Biochemist: The site on 50S ribosomal protein L7ae mixes greasy side chains with positively charged ones, so a binder has to cover a hydrophobic patch while accommodating the charges around it.

The target is: MNDEKRIYSFIGLAAKANKVISGGELCEKALRGTNVQLVIIAQDAAENTVNNFNDICHKKSVTPIRFGNKEELGNIIGKAGSRSVLCITCKSFASRLQEMIAVQ

The starting design, a 75-residue minibinder, is: SDEEKAIAYFKAIAEALKKIKLSEKAKETVKDELILAKAIYEQSLAEGPDSPEAEKLIKEIISLLEAVLQVVENN

Modelled complex:
Amino acid sequence: MNDEKRIYSFIGLAAKANKVISGGELCEKALRGTNVQLVIIAQDAAENTVNNFNDICHKKSVTPIRFGNKEELGNIIGKAGSRSVLCITCKSFASRLQEMIAVQ
Amino acid sequence: SDEEKAIAYFKAIAEALKKIKLSEKAKETVKDELILAKAIYEQSLAEGPDSPEAEKLIKEIISLLEAVLQVVENN
């Protein structure tokens, strides 16, 4: 059993269900609204990206989680190029992802 | 089996939804929970069911969840 592979796969299922927003600009815009339930920041995201989203998440009381690498995150959600930041917009999917990541 | 119990449960939900009108907010909540359940069973299928019978039942559950989602949408 590969816990990391299971988490990536579930993120892909969330994207298939249209519960994922990706990319720095779109995620910042989404965080100004009220529908972001979880933020995933790639472990290889640039330091300024990590600092920016940690600050935004703190102000918005949204949980940031470090997971994966930007190339694989982009691949699993079906996007061209890498993705350093994802927003999960569904409470049910966000709760499940937090459980899966915490058990690691 | 747990899969057989899940099938009976989702069938009962579909039947109840034909008799009960949900608010738009309740429809969204129910849809999100059904979409999550479907994703969980899809992941279980991808990870390899314990037997050919379990595989058949999980596929049936996924198909049933798709049908129940349509019932909620049409509610």

Structural biologist: All the structures and outcomes here are computed rather than measured, and real binding may differ. The binder starts with its second helix lying against the target's helical residues F10, L13 and F93, with R6, K16, K19 and R96 nearby.

Biochemist: On that helix, the binder's E33 hydrogen-bonds to the target's S92. Does E33F gain or lose affinity?

Structural biologist: It loses predicted affinity, so the starting sequence remains the working design. F33 finds no lasting partner, and the binder's L36 loses contact with the target's R96. The ring may be left exposed where a charged side chain was comfortable.

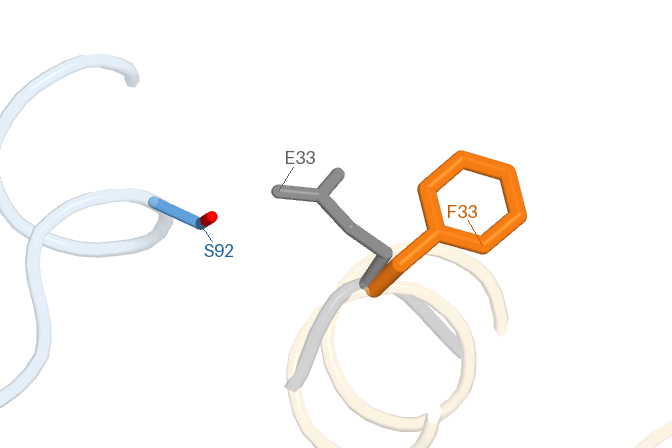
E33F beside the target's S92, with the old side chain gray, the new one orange and target residues blue. Only one of the repeated predictions is pictured each time, with dashes for its possible hydrogen bonds; a bond that most other predictions lack is treated as absent in the text.

Biochemist: The binder's L36 nestles against the target's F10, S92, F93 and R96. Would L36V make binding worse or better?

Structural biologist: Worse, in the prediction. Valine keeps only S92 and F93, although the binder's I40 now reaches F10. It is probably too short to span the patch.

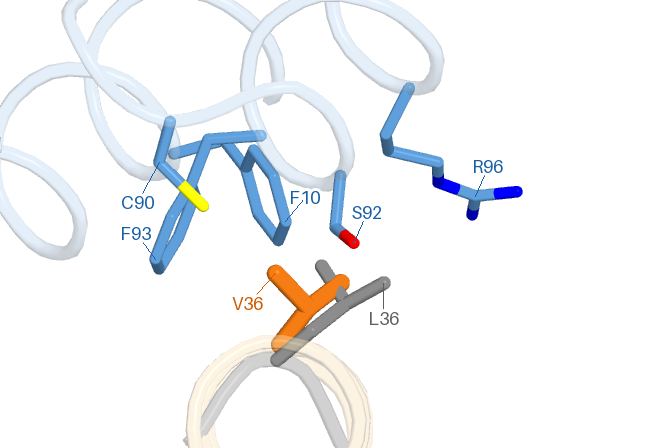
L36V with the target's F10, S92, F93 and R96.

Biochemist: The binder's A39 rests on the target's L13 and F93. Does A39P retain, exceed or fall short of the working design's binding?

Structural biologist: It is predicted to fall far short, with no reliable placement on the target. Proline lacks the backbone NH that a helix needs, so it likely distorts the binding helix.

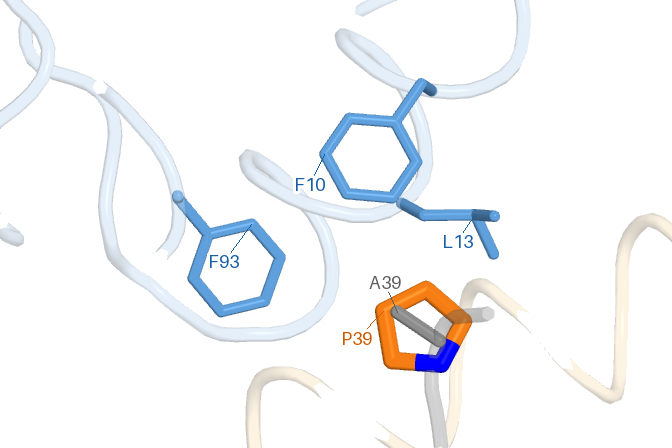
A39P laid onto the earlier pose, with the target's F10, L13 and F93.

Biochemist: Further along, the binder's E47 lies against the target's R6 and forms a salt bridge with it. Would you expect E47K to destabilise the complex?

Structural biologist: Yes, the modelled complex is greatly destabilised, and its arrangement becomes uncertain. Lysine presumably turns the attraction to arginine into repulsion.

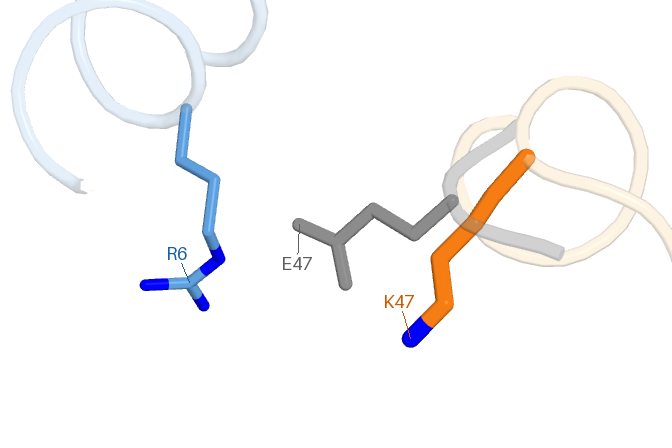
E47K with the target's R6.

Biochemist: Back at the alanine touching the target's L13 and F93, which way, if any, would A39R move binding?

Structural biologist: Sharply downward, by prediction, and no dependable pose emerges. A long, charged side chain probably cannot fit that tight, greasy spot.

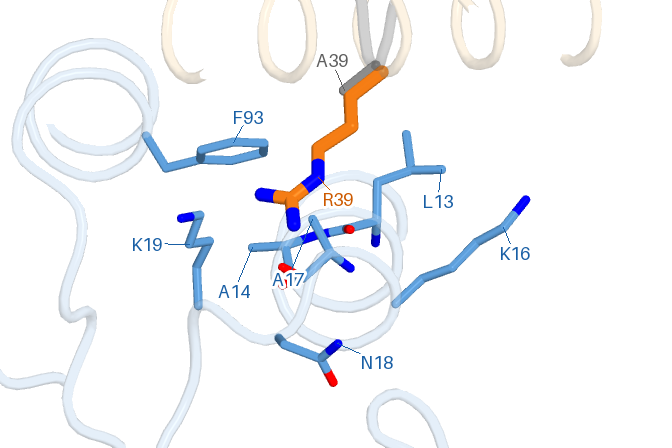
A39R laid onto the earlier pose, with target residues including L13, K16, K19 and F93.

Biochemist: The binder's E42 touches the target's L13 and pairs with its K16. Could E42P cost some grip?

Structural biologist: Yes, the predicted grip loosens greatly, leaving the docking unresolved. The edit both removes a charge and puts proline inside the helix, so I can't separate those effects.

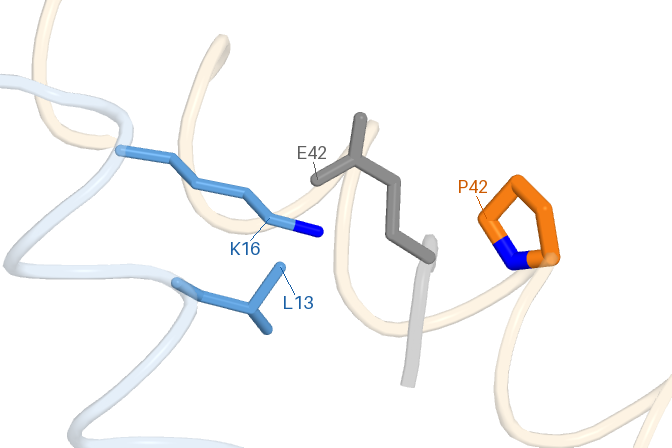
E42P with the target's L13 and K16.

Biochemist: Does A39M, again at the alanine facing the target's L13 and F93, gain or lose affinity?

Structural biologist: It loses a great deal of predicted affinity, with no trustworthy pose. Methionine is uncharged and suits helices, which suggests that size alone is a problem here.

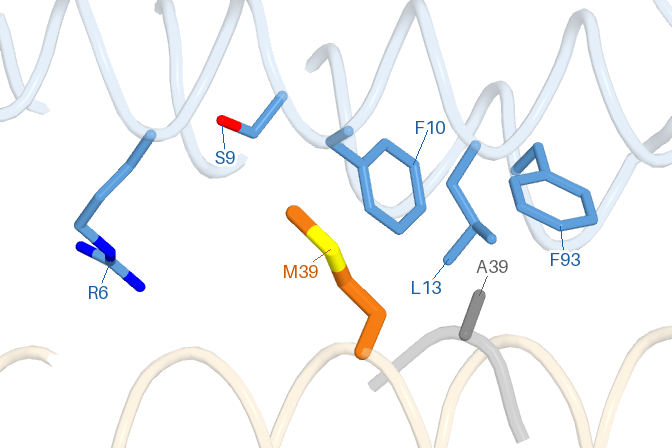
A39M with target residues including F10, L13 and F93.

Biochemist: Would E33K, replacing the glutamate that hydrogen-bonds to the target's S92, make binding worse or better?

Structural biologist: Better, in the model, and this variant becomes the working design. K33 only grazes S92, so the hydrogen bond appears dispensable. Meanwhile E60, on the binder's third helix, gains a salt bridge with the target's R96. That may contribute, though how lysine encourages it is unclear.

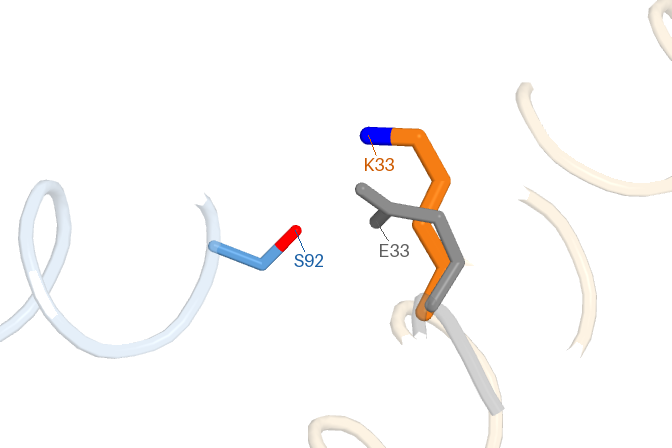
E33K beside the target's S92.

Biochemist: The binder's L36 now contacts the target's F10, S92 and F93. Does L36W retain, exceed or fall short of that design's binding?

Structural biologist: It falls far short in the prediction. Tryptophan touches just S92 and F93. The binder's D32 loses the target's C90, A39 loses L13, and Q43 trades its hydrogen bond to the R6 backbone for one to R96. The binder's I40 picks up F10, but the bulky ring seems to push the helix out of its seat.

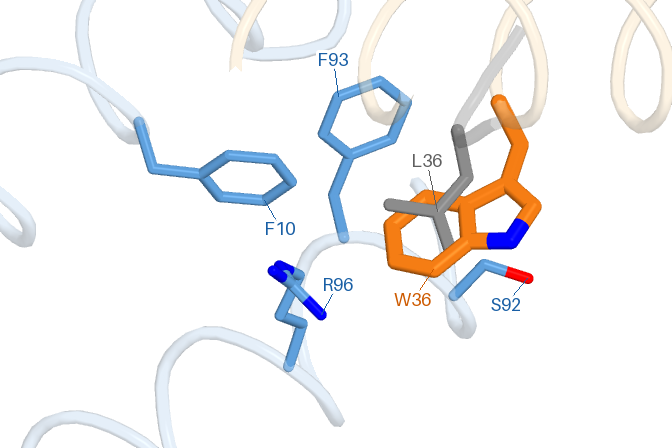
L36W with the target's F10, S92, F93 and R96.

Biochemist: With K33 in place, the binder's E47 still touches and pairs with the target's R6. Would E47K destabilise this complex?

Structural biologist: Yes, severely, according to the model, and again no pose is convincing. K33 evidently doesn't offset the likely repulsion.

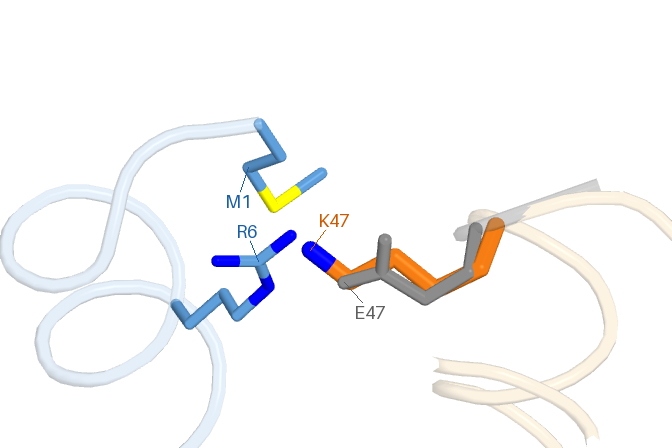
E47K laid onto the earlier pose, with the target's M1 and R6.

Biochemist: The binder's I35 leans on the target's F93. In what direction would I35L move binding?

Structural biologist: Upward, as computed, and L35 joins K33 in the working design. Leucine touches the same F93, so the contacts don't explain the gain. It may fit the ring more snugly, and it generally favors helices more than isoleucine does.

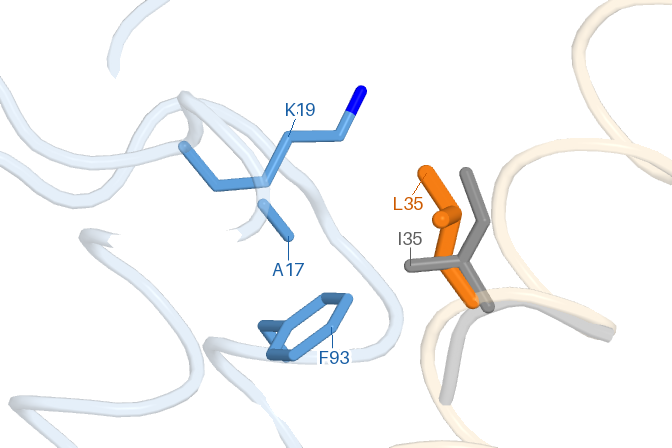
I35L with the target's A17, K19 and F93.

Biochemist: L69, on the binder's third helix, has no persistent contact with the target. Could L69I cost any grip?

Structural biologist: No, the predicted grip stays about as before, and the working design keeps leucine. I69 is also away from the interface, which probably explains the tolerance. Elsewhere the binder's A39, Q43 and E60 lose contact with the target's L13, F10 and R96 respectively, so those contacts can lapse at little apparent cost.

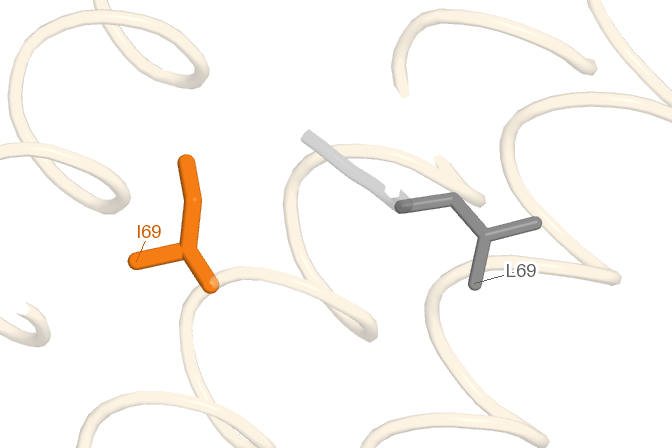
L69I with the old binder laid onto the new pose and no target residue close enough to draw.

Biochemist: In this design the binder's L36 touches the target's F10, S92, F93 and R96. Does L36T gain or lose affinity?

Structural biologist: It loses predicted affinity. Like valine, threonine keeps only S92 and F93. The binder's A39 and I40 now meet F10, while E60 loses its bridge to R96. A short, partly polar side chain likely covers this patch poorly.

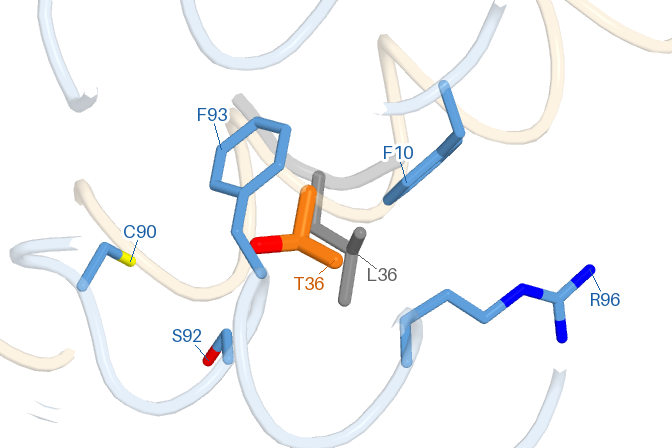
L36T with the target's F10, S92, F93 and R96.

Biochemist: The binder's K33 just brushes the target's S92. Would K33F make binding worse or better?

Structural biologist: Much worse, the model says. F33 again has no stable partner. The binder's E47 gains contact with the target's M1, but A39 loses L13 and E60 loses R96. Those two also lapse with L69I, so they hardly explain the drop. This position may simply prefer a side chain at ease in water.

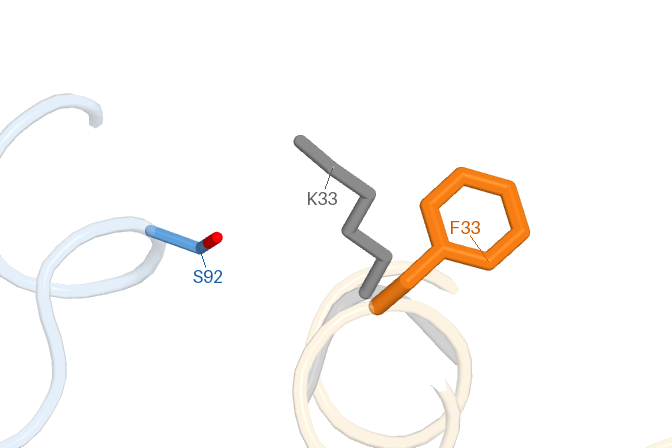
K33F beside the target's S92.

Biochemist: The binder's I40 sits against the target's R96. Does I40D retain, exceed or fall short of the working design's binding?

Structural biologist: It is expected to fall short. D40 forms a salt bridge with R96, but the binder's E60 loses its own, and A39 gains contact with the target's F10. One ion pair seemingly replaces another, at the price of a hydrophobic side chain and with a residue less suited to helices.

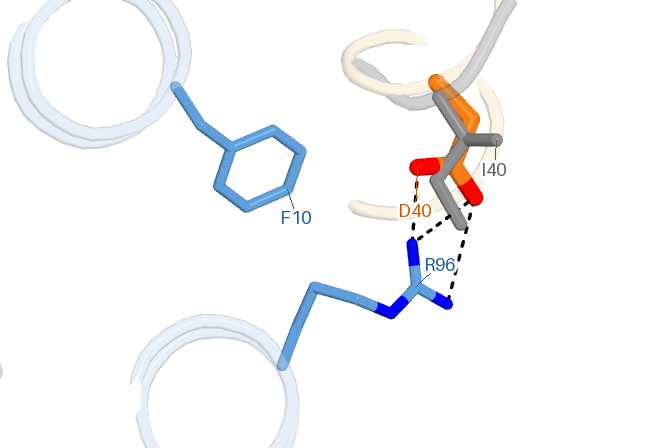
I40D with the target's F10 and R96.

Biochemist: Would you expect E47W, at the glutamate paired with the target's R6, to destabilise the complex?

Structural biologist: Yes, the predicted complex is much less stable. Tryptophan can stack on arginine, but here it scarcely reaches R6 and apparently offers no substitute for the salt bridge.

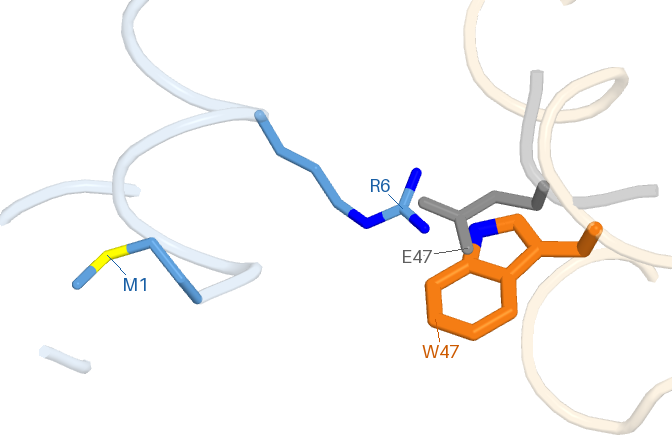
E47W with the target's M1 and R6.

Biochemist: And which way would E47Q move binding, at that same partner of the target's R6?

Structural biologist: Steeply downward, in the prediction. Q47 makes only a glancing contact with R6. Glutamine is nearly glutamate's shape but neutral, which points to the negative charge as what matters.

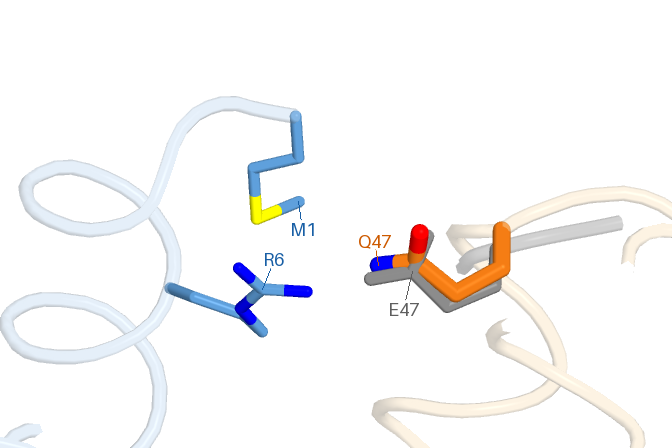
E47Q with the target's M1 and R6.

Biochemist: Which design comes out best overall?

Structural biologist: The one carrying E33K and I35L. It is predicted to bind far better than the start, with a confidently modelled interface.

Its sequence is: SDEEKAIAYFKAIAEALKKIKLSEKAKETVKDKLLLAKAIYEQSLAEGPDSPEAEKLIKEIISLLEAVLQVVENN

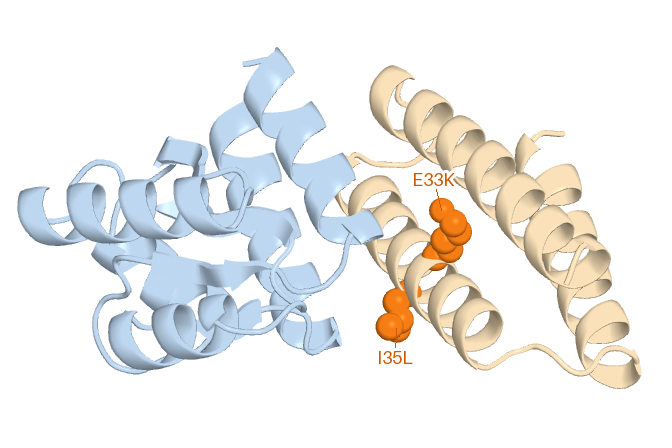
The final complex, with the target pale blue, the binder pale orange and the side chains changed by E33K and I35L as orange spheres.

Biochemist: So what does this target want from a binder?

Structural biologist: The predictions favor an unbroken helix with closely fitted hydrophobic side chains. On the binder, that means leucine at 35 against the target's F93, leucine at 36 across F10, S92, F93 and R96, a small alanine at 39 against L13 and F93, and isoleucine rather than aspartate at 40 beside R96.

Around that core, they favor glutamate at binder position 47 facing the target's R6, and lysine at 33. The binder's D32 and E60 also pair with the target's K19 and R96, and Q43 hydrogen-bonds to the R6 backbone, though no edit tests those three directly. The things to avoid are proline in the binding helix, bulk at 39, a shorter or much larger residue at 36, phenylalanine at 33, and losing the negative charge at 47.